# Antibody Fv substitutions against a Streptomyces zinc finger protein

The target is a treble clef zinc finger domain-containing protein from Streptomyces nodosus.

Target sequence: MCGRTRSGNSRATPKPGRSLADLFPHVAAIWHPTLNGEVTPADVNPGSNKDRWWLCPRCRRAFLSTPHNRKRAALLCRSCSLS

Starting Fv, with heavy (HC) and light (LC) chains each numbered sequentially: VH: QVQLQQSGPELVRPGASVKISCKASGYTFTYLNMNWVKQRPGQGLEWIGWIYPAIDFTKYNEKFKGKATLTVDKSSSTAFMQLSSLTSEDSAVYFCATLGYPRRHYWGQGTTVTVSS VL: DIVMTQAAFSNPVTLGTSASISCRSSKSVVHSDGQTLLYWYLQRPGQSPQLLIYRASNRYSGVPDRFSGSGSGTDFALRISRVEAEDVGVYYCGQNLDESFTFGTGTKLELK

Predicted complex (target, then binder):
Amino acid sequence: MCGRTRSGNSRATPKPGRSLADLFPHVAAIWHPTLNGEVTPADVNPGSNKDRWWLCPRCRRAFLSTPHNRKRAALLCRSCSLS
Amino acid sequence: QVQLQQSGPELVRPGASVKISCKASGYTFTYLNMNWVKQRPGQGLEWIGWIYPAIDFTKYNEKFKGKATLTVDKSSSTAFMQLSSLTSEDSAVYFCATLGYPRRHYWGQGTTVTVSS
Amino acid sequence: DIVMTQAAFSNPVTLGTSASISCRSSKSVVHSDGQTLLYWYLQRPGQSPQLLIYRASNRYSGVPDRFSGSGSGTDFALRISRVEAEDVGVYYCGQNLDESFTFGTGTKLELK
Repeated sequence: MCGRTRSGNSRATPKPGRSLADLFPHVAAIWHPTLNGEVTPADVNPGSNKDRWWLCPRCRRAFLSTPHNRKRAALLCRSCSLS
Repeated sequence: QVQLQQSGPELVRPGASVKISCKASGYTFTYLNMNWVKQRPGQGLEWIGWIYPAIDFTKYNEKFKGKATLTVDKSSSTAFMQLSSLTSEDSAVYFCATLGYPRRHYWGQGTTVTVSS
Repeated sequence: DIVMTQAAFSNPVTLGTSASISCRSSKSVVHSDGQTLLYWYLQRPGQSPQLLIYRASNRYSGVPDRFSGSGSGTDFALRISRVEAEDVGVYYCGQNLDESFTFGTGTKLELK
């Protein structure tokens, strides 16, 4: 019998020590403080593909991206990264 | 539980500066912005600005640029607001608050600043 | 800037009856992701404000079901059914669409 564990959708809540805030603190620091509702970097997995709001530290512009993409990208928004 | 504990009342003279504090406990200070709100006697609420502790980013109501300066000390989970060049118009109760976070909605008890000539 | 406007006073109400408080914004407070970034607060005399309603119509934890929020775009209302004496105070709407937070001018609820 193939022993599949329940592995459907990714977990909404990260395990202790495994959140975006725990593993990628400098990415977590650009999390937008007002546009993500009550969700904080401690509440999300770094591999999440759910769109979230981020705050560009240079131009202060809010922009959409996923935690997955942000951990792999520059911390600035696209416009500021190209400058 | 969660608490926003503000510093005590201030009696100050015109032209001076004052710095009031808001110590947070019971939640993760770094990733929630801290707002400051002014209320003159018998008047409504005025938003002064917020500071996002993670990167020291501030946003100010234009009315308060040059008047208020917001800072944080992450190691003590404490937010500060300095008011400069005080006049009688600055006499008010000042609140710190986490605004826009329904599950993490907290208000300090208020700090009364009295500017007397 | 987004201006939030409220009447200074509600019509006086009798205990046990309904009250309605209006709030109008100078432009839409609906974010591009569809969320309506409108909040209602009550400030009782001598107290800090307390959150009643978030995102136009959601009751904050512990808020009685006699409080309800409605509206969209630029026009919002807070309804209080079966008004009680403890509901006396000033009601503020607030918004944070542009990453600022703007309070309405406040509406004082009065009893007859």

All structures and binding effects here are computed estimates that still need testing at the bench.

## Round 1

HC Leu32Asp changes a CDR-H1 residue that grazes target Thr40, and LC Leu37Val changes one with no steady contact. Predicted affinity is lower. The variant cannot be placed reliably, so any explanation is tentative, but a charge may be poorly tolerated in the leucine's place.

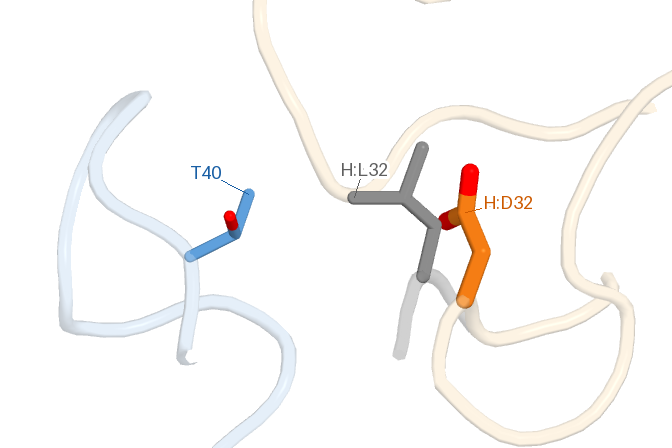
HC Leu32Asp beside target Thr40, with the old side chain gray, the new one orange and target residues blue. The close-ups each come from a single predicted structure, whose polar contacts are dashed; the text follows the consensus of the predictions, so the two can differ.

## Round 2

HC Leu32Ala and LC Asn96Ser shorten residues that brush target Thr40 and Thr34, respectively, while LC Glu99Asp shortens one resting against target His32. The variant underperforms in silico. LC Asp99 hydrogen-bonds to target His32, but the other two positions lose touch with the target, which may offset that gain.

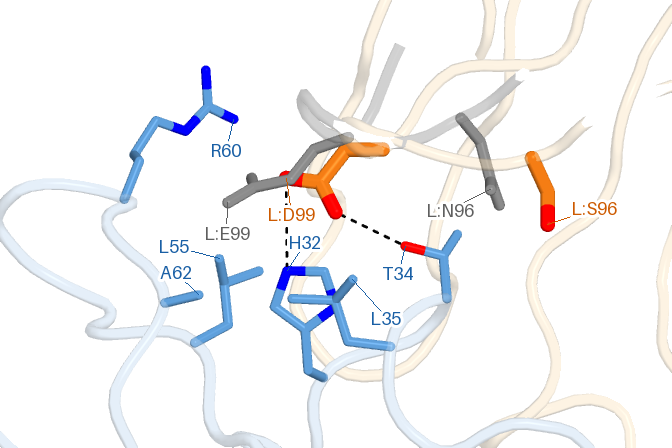
LC Glu99Asp and Asn96Ser with target His32, Thr34 and Leu35.

## Round 3

HC Arg103Ile and Arg104Lys alter CDR-H3, where Arg103 lies against target Glu38 and hydrogen-bonds to it through its own backbone, and Arg104 forms a salt bridge with target Asp43. LC Glu99Ala trims the side chain touching target His32. This combination is predicted to bind far more weakly, and no dependable pose emerges. Losing both arginines beside an acidic patch is a plausible cause, though the LC substitution may also contribute.

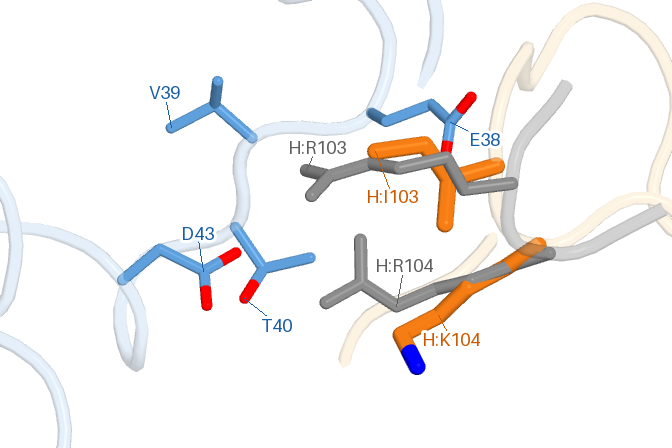
HC Arg103Ile and Arg104Lys overlaid on the parent pose near target Glu38 and Asp43.

## Round 4

HC Arg103Gly removes a side chain lying against target Glu38. It comes with LC Arg55Leu, at the edge of target Gly37 and Glu38, and LC Ser32Gly, which has no regular partner. Predicted affinity falls, and the binding mode is uncertain. Two positive charges disappear near target Glu38, probably weakening the electrostatic match.

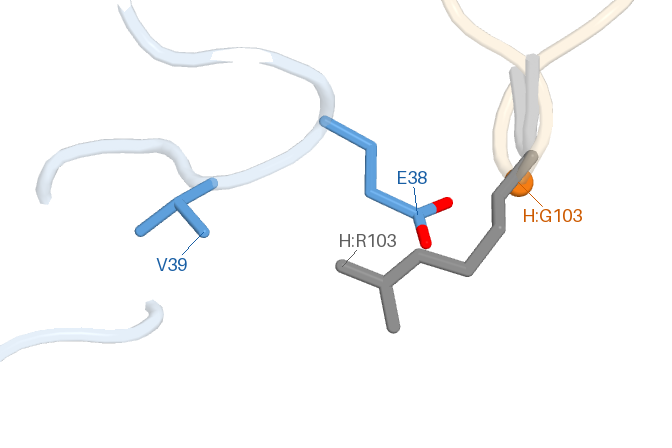
HC Arg103Gly next to target Glu38 and Val39.

## Round 5

HC Phe57Trp enlarges a CDR-H2 ring that sits against target Leu55, Pro57 and Arg60, while LC Asp33Tyr changes a residue without steady contacts. The pair underperforms in silico. LC Tyr33 reaches target Trp53, and HC Trp57 keeps target Leu55 but trades Pro57 and Arg60 for His32 and Pro33. The larger ring may fit less well, although its effect is not isolated.

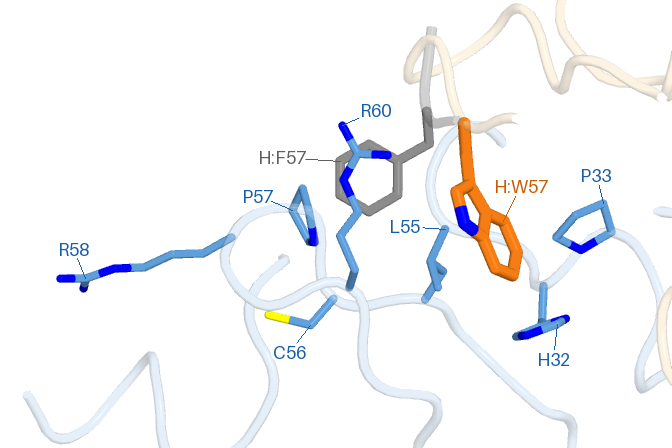
HC Phe57Trp among target His32, Pro33, Leu55, Pro57 and Arg60.

## Round 6

HC Tyr31Phe removes the hydroxyl from a ring touching target Ala21, Ala28 and Pro41. HC Leu32Tyr enlarges the residue grazing target Thr40, and HC Leu99Gln changes one with no lasting contact. Predicted affinity is higher, and this becomes the parent sequence.

HC Phe31 now covers target Ala21, Pro25, Ala28 and Ala29, a nonpolar helical surface that suits a plain aromatic ring. HC Tyr32 settles against target Thr40, while HC Gln99 stays out of contact. Elsewhere, HC Tyr52 gains a hydrogen bond to the target Ala29 backbone, and LC Tyr39 gains one to target Glu38. HC Tyr101 loses its bond to the target Pro33 backbone, and HC Arg104 loses its salt bridge. Better CDR-H1 packing likely helps, but no single substitution can take the credit.

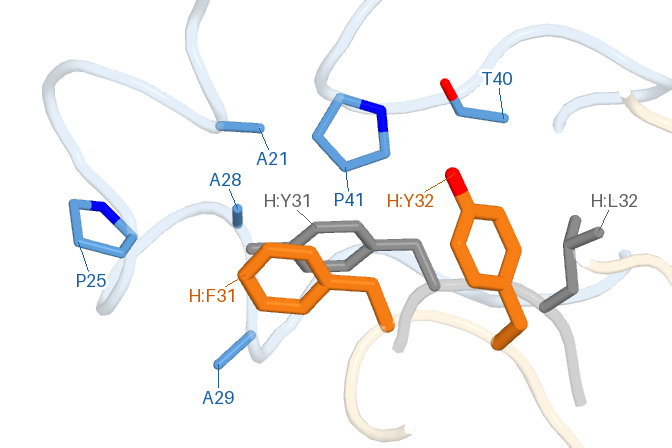
HC Tyr31Phe and Leu32Tyr with target Ala21, Pro25, Ala28, Ala29 and Thr40.

## Round 7

HC Ala54Leu adds bulk against target Ala29, and HC Arg103Ser shortens a residue that now only skims target Glu38. The variant underperforms badly in silico and has no trustworthy pose. Leucine may crowd the helix, and serine gives up a positive charge near the acidic loop.

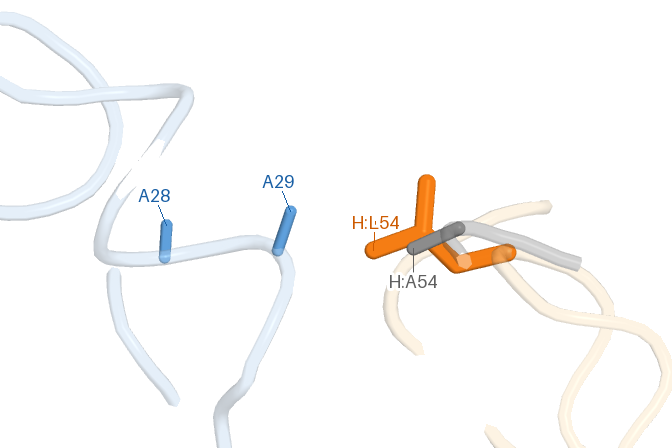
HC Ala54Leu facing target Ala28 and Ala29.

## Round 8

HC Phe57Lys replaces the ring against target Leu55 and Arg60. LC Arg55Tyr replaces an arginine now salt-bridged to target Glu38. Predicted affinity is much lower than for the parent sequence. The pose is unresolved, but the chemistry suggests two problems: lysine brings a like charge toward target Arg60, and tyrosine cannot form the salt bridge.

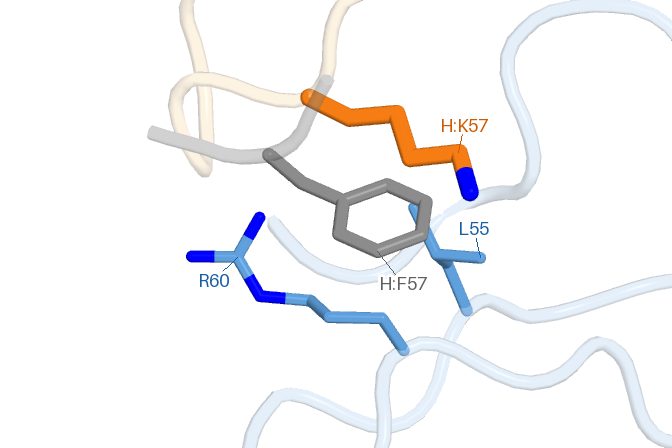
HC Phe57Lys beside target Leu55 and Arg60.

## Round 9

HC Phe31Val shrinks the ring covering the target's alanine-rich helical patch. HC Arg103Lys alters a marginal contact with target Glu38, and LC Tyr39His replaces a hydrogen-bond partner of that glutamate. Much weaker binding is predicted, with no settled placement. Valine probably covers too little surface, and histidine may not reach as far as tyrosine.

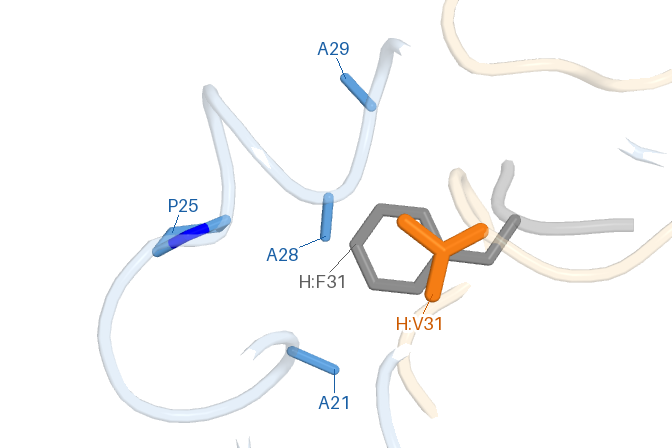
HC Phe31Val at target Ala21, Pro25, Ala28 and Ala29.

## Round 10

HC Tyr32Phe changes the ring against target Thr40, and LC Tyr39Ile removes the hydroxyl bonded to target Glu38. LC Glu99Ala truncates a residue that hydrogen-bonds to target His32 and touches target Leu35. Predicted affinity drops sharply, and the Fv finds no convincing orientation. Losing both LC hydrogen bonds could explain this, so little can be concluded about the HC Tyr32 hydroxyl.

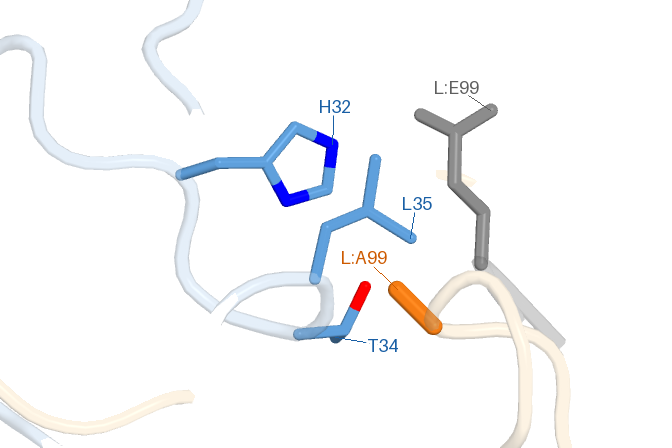
LC Glu99Ala overlaid on the parent pose near target His32, Thr34 and Leu35.

## Round 11

HC Phe57Trp returns at the contact with target Leu55 and Arg60, this time with LC Tyr54Asn, a framework substitution at the fringe of target Glu38. The variant is predicted to bind more weakly. Both new residues keep the same partners, so the contacts do not explain the decline.

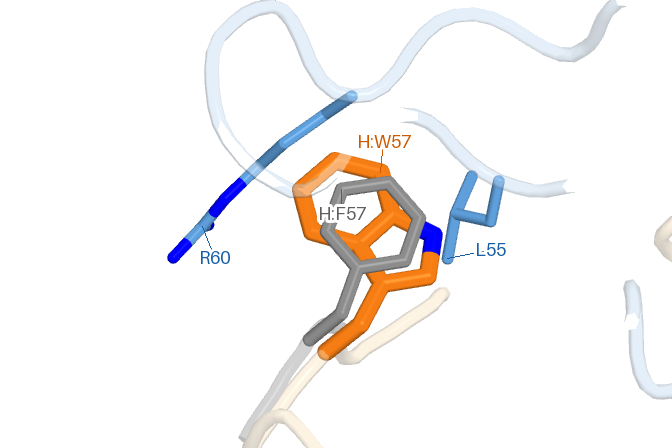
HC Phe57Trp against target Leu55 and Arg60.

## Round 12

HC Phe57Lys again replaces the ring at target Leu55 and Arg60. LC Leu37Lys changes a residue now resting on target Gly37, and LC Arg55Asp reverses the charge paired with target Glu38. In silico, the variant underperforms by a wide margin and cannot be positioned with confidence. Repulsion at both target Glu38 and Arg60 is a reasonable suspicion.

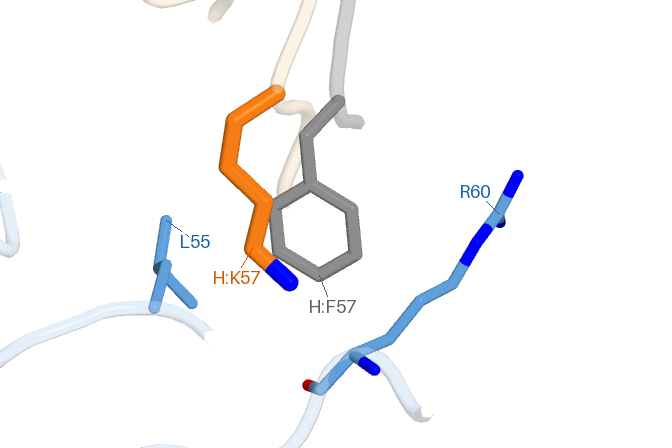
HC Phe57Lys overlaid on the parent pose at target Leu55 and Arg60.

## Round 13

HC Asn33Asp adds a charge against target Pro33. LC Gln35Asn shortens a residue brushing target Glu38, and LC Leu97Val shortens one brushing target Thr34 and Leu35. Predicted affinity is far lower, with no credible pose. Burying a carboxylate against proline could be costly, though the shorter LC residues may matter too.

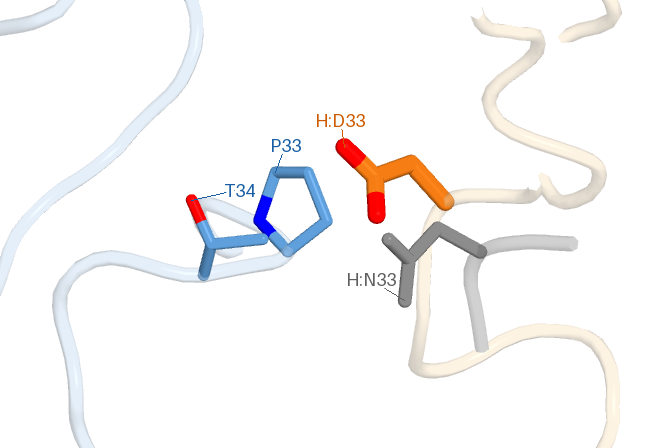
HC Asn33Asp near target Pro33 and Thr34.

## Round 14

LC Asn96Gly and Asp98Gly remove two CDR-L3 side chains. Both lightly touch target Thr34, and LC Asp98 also skims target Leu35. The pair is predicted to bind more tightly and is carried into the parent sequence. LC Gly96 remains a marginal contact, while the LC Gly98 backbone hydrogen-bonds to target Thr34. The glycines may give the loop the room and freedom to make that bond.

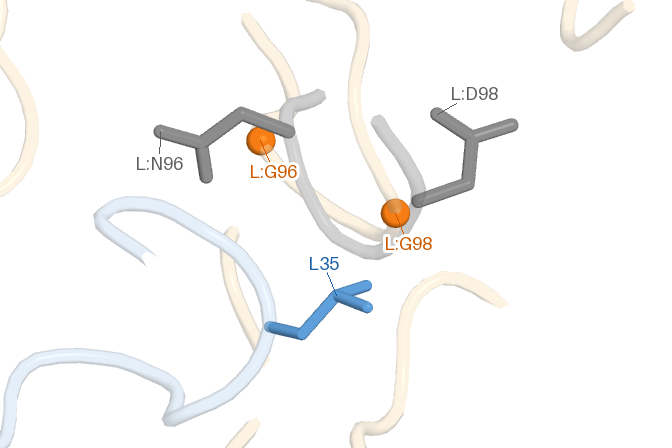
LC Asn96Gly and Asp98Gly near target Leu35.

## Round 15

HC Tyr52Leu replaces a ring that touches target Ala29 and Pro33 and, in the current parent, hydrogen-bonds to the target Ala28 backbone. HC Tyr101Lys replaces one that is once more bonded to the target Pro33 backbone and lies against target Thr40. HC Thr30Ala changes a residue with no stable contact. The variant outperforms in silico and becomes the parent sequence.

HC Leu52 keeps only target Pro33, HC Lys101 preserves both of the tyrosine's interactions, and HC Ala30 stays clear of the target. These contacts do not account for the gain, although an extra positive charge near the acidic loop might help.

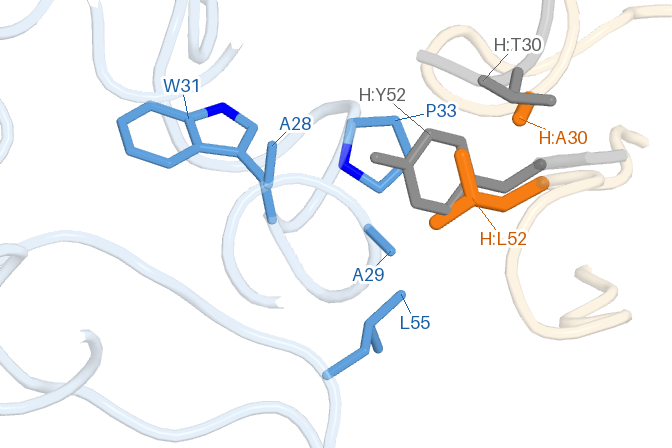
HC Tyr52Leu and Thr30Ala with target Ala28, Ala29, Trp31 and Pro33.

## Round 16

HC Asp56Gly changes a residue whose backbone hydrogen-bonds to target Arg60. HC Pro102Tyr changes one against target Glu38, and HC Arg104Phe one that no longer has a steady partner. Predicted affinity is about the same, so the parent sequence stays.

HC Gly56 only grazes target Arg60, HC Tyr102 still meets target Glu38, and HC Phe104 makes no lasting contact. HC Arg103 gains hydrogen bonds to the backbone of target Thr34 and Gly37, while HC Trp50 loses touch with target His32. The gains and losses may simply cancel.

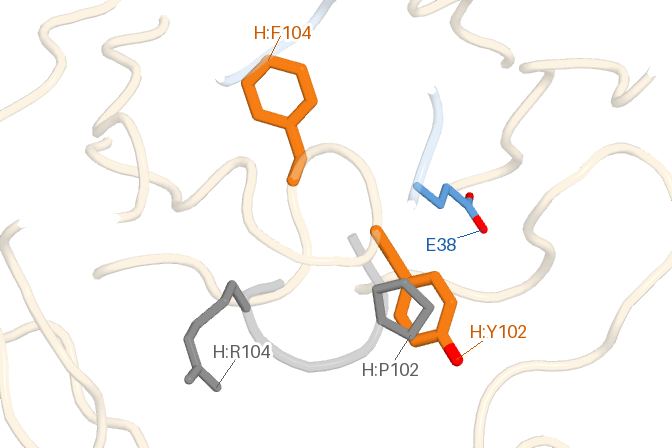
HC Pro102Tyr and Arg104Phe near target Glu38.

## What the predictions favor

The best design comes from round 15 and combines HC Thr30Ala, Tyr31Phe, Leu32Tyr, Tyr52Leu, Leu99Gln and Tyr101Lys with LC Asn96Gly and Asp98Gly. Its interface is modelled with confidence, and its predicted affinity is far higher than that of the starting Fv.

Final sequence: VH: QVQLQQSGPELVRPGASVKISCKASGYTFAFYNMNWVKQRPGQGLEWIGWILPAIDFTKYNEKFKGKATLTVDKSSSTAFMQLSSLTSEDSAVYFCATQGKPRRHYWGQGTTVTVSS VL: DIVMTQAAFSNPVTLGTSASISCRSSKSVVHSDGQTLLYWYLQRPGQSPQLLIYRASNRYSGVPDRFSGSGSGTDFALRISRVEAEDVGVYYCGQGLGESFTFGTGTKLELK

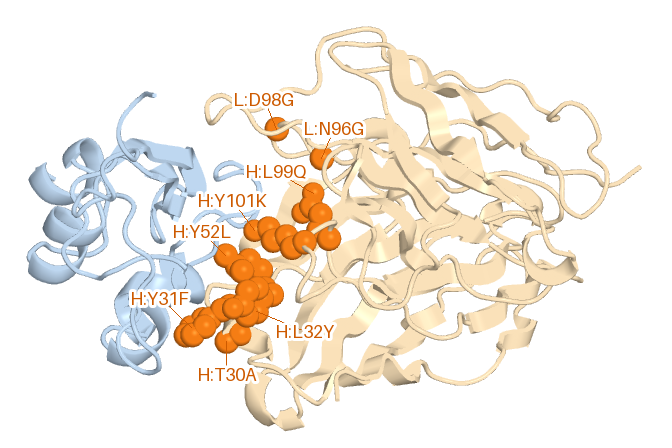
The final complex, with the target pale blue, the binder pale orange and side chains that differ from the start as orange spheres.

Because substitutions always came in groups, these preferences are inferences. On the target's nonpolar surfaces, the predictions favor HC Phe31 over the Ala21 to Ala29 patch, a small HC Ala54 beside Ala29, and HC Phe57 against Leu55 and Arg60. Target Pro33 is surrounded by uncharged HC Asn33, Trp50 and Leu52, while HC Tyr32 rests on target Thr40.

The rest of the target's central loop favors hydrogen bonds and positive charge. LC Arg55 and Tyr39 engage target Glu38, HC Arg103 now forms the salt bridge with target Asp43, and HC Lys101 bonds to the target Pro33 backbone. LC Glu99 bonds to target His32, LC His31 to the backbone of target Leu35 and Gly37, and the backbone of LC Gly98 to target Thr34.

The predictions argue against replacing HC Arg103 or Phe57, or LC Arg55, Tyr39 or Glu99, since every variant that did so underperformed in silico. They also discourage extra bulk at HC 54, a small side chain at HC 31, and acidic residues at HC 32 or 33.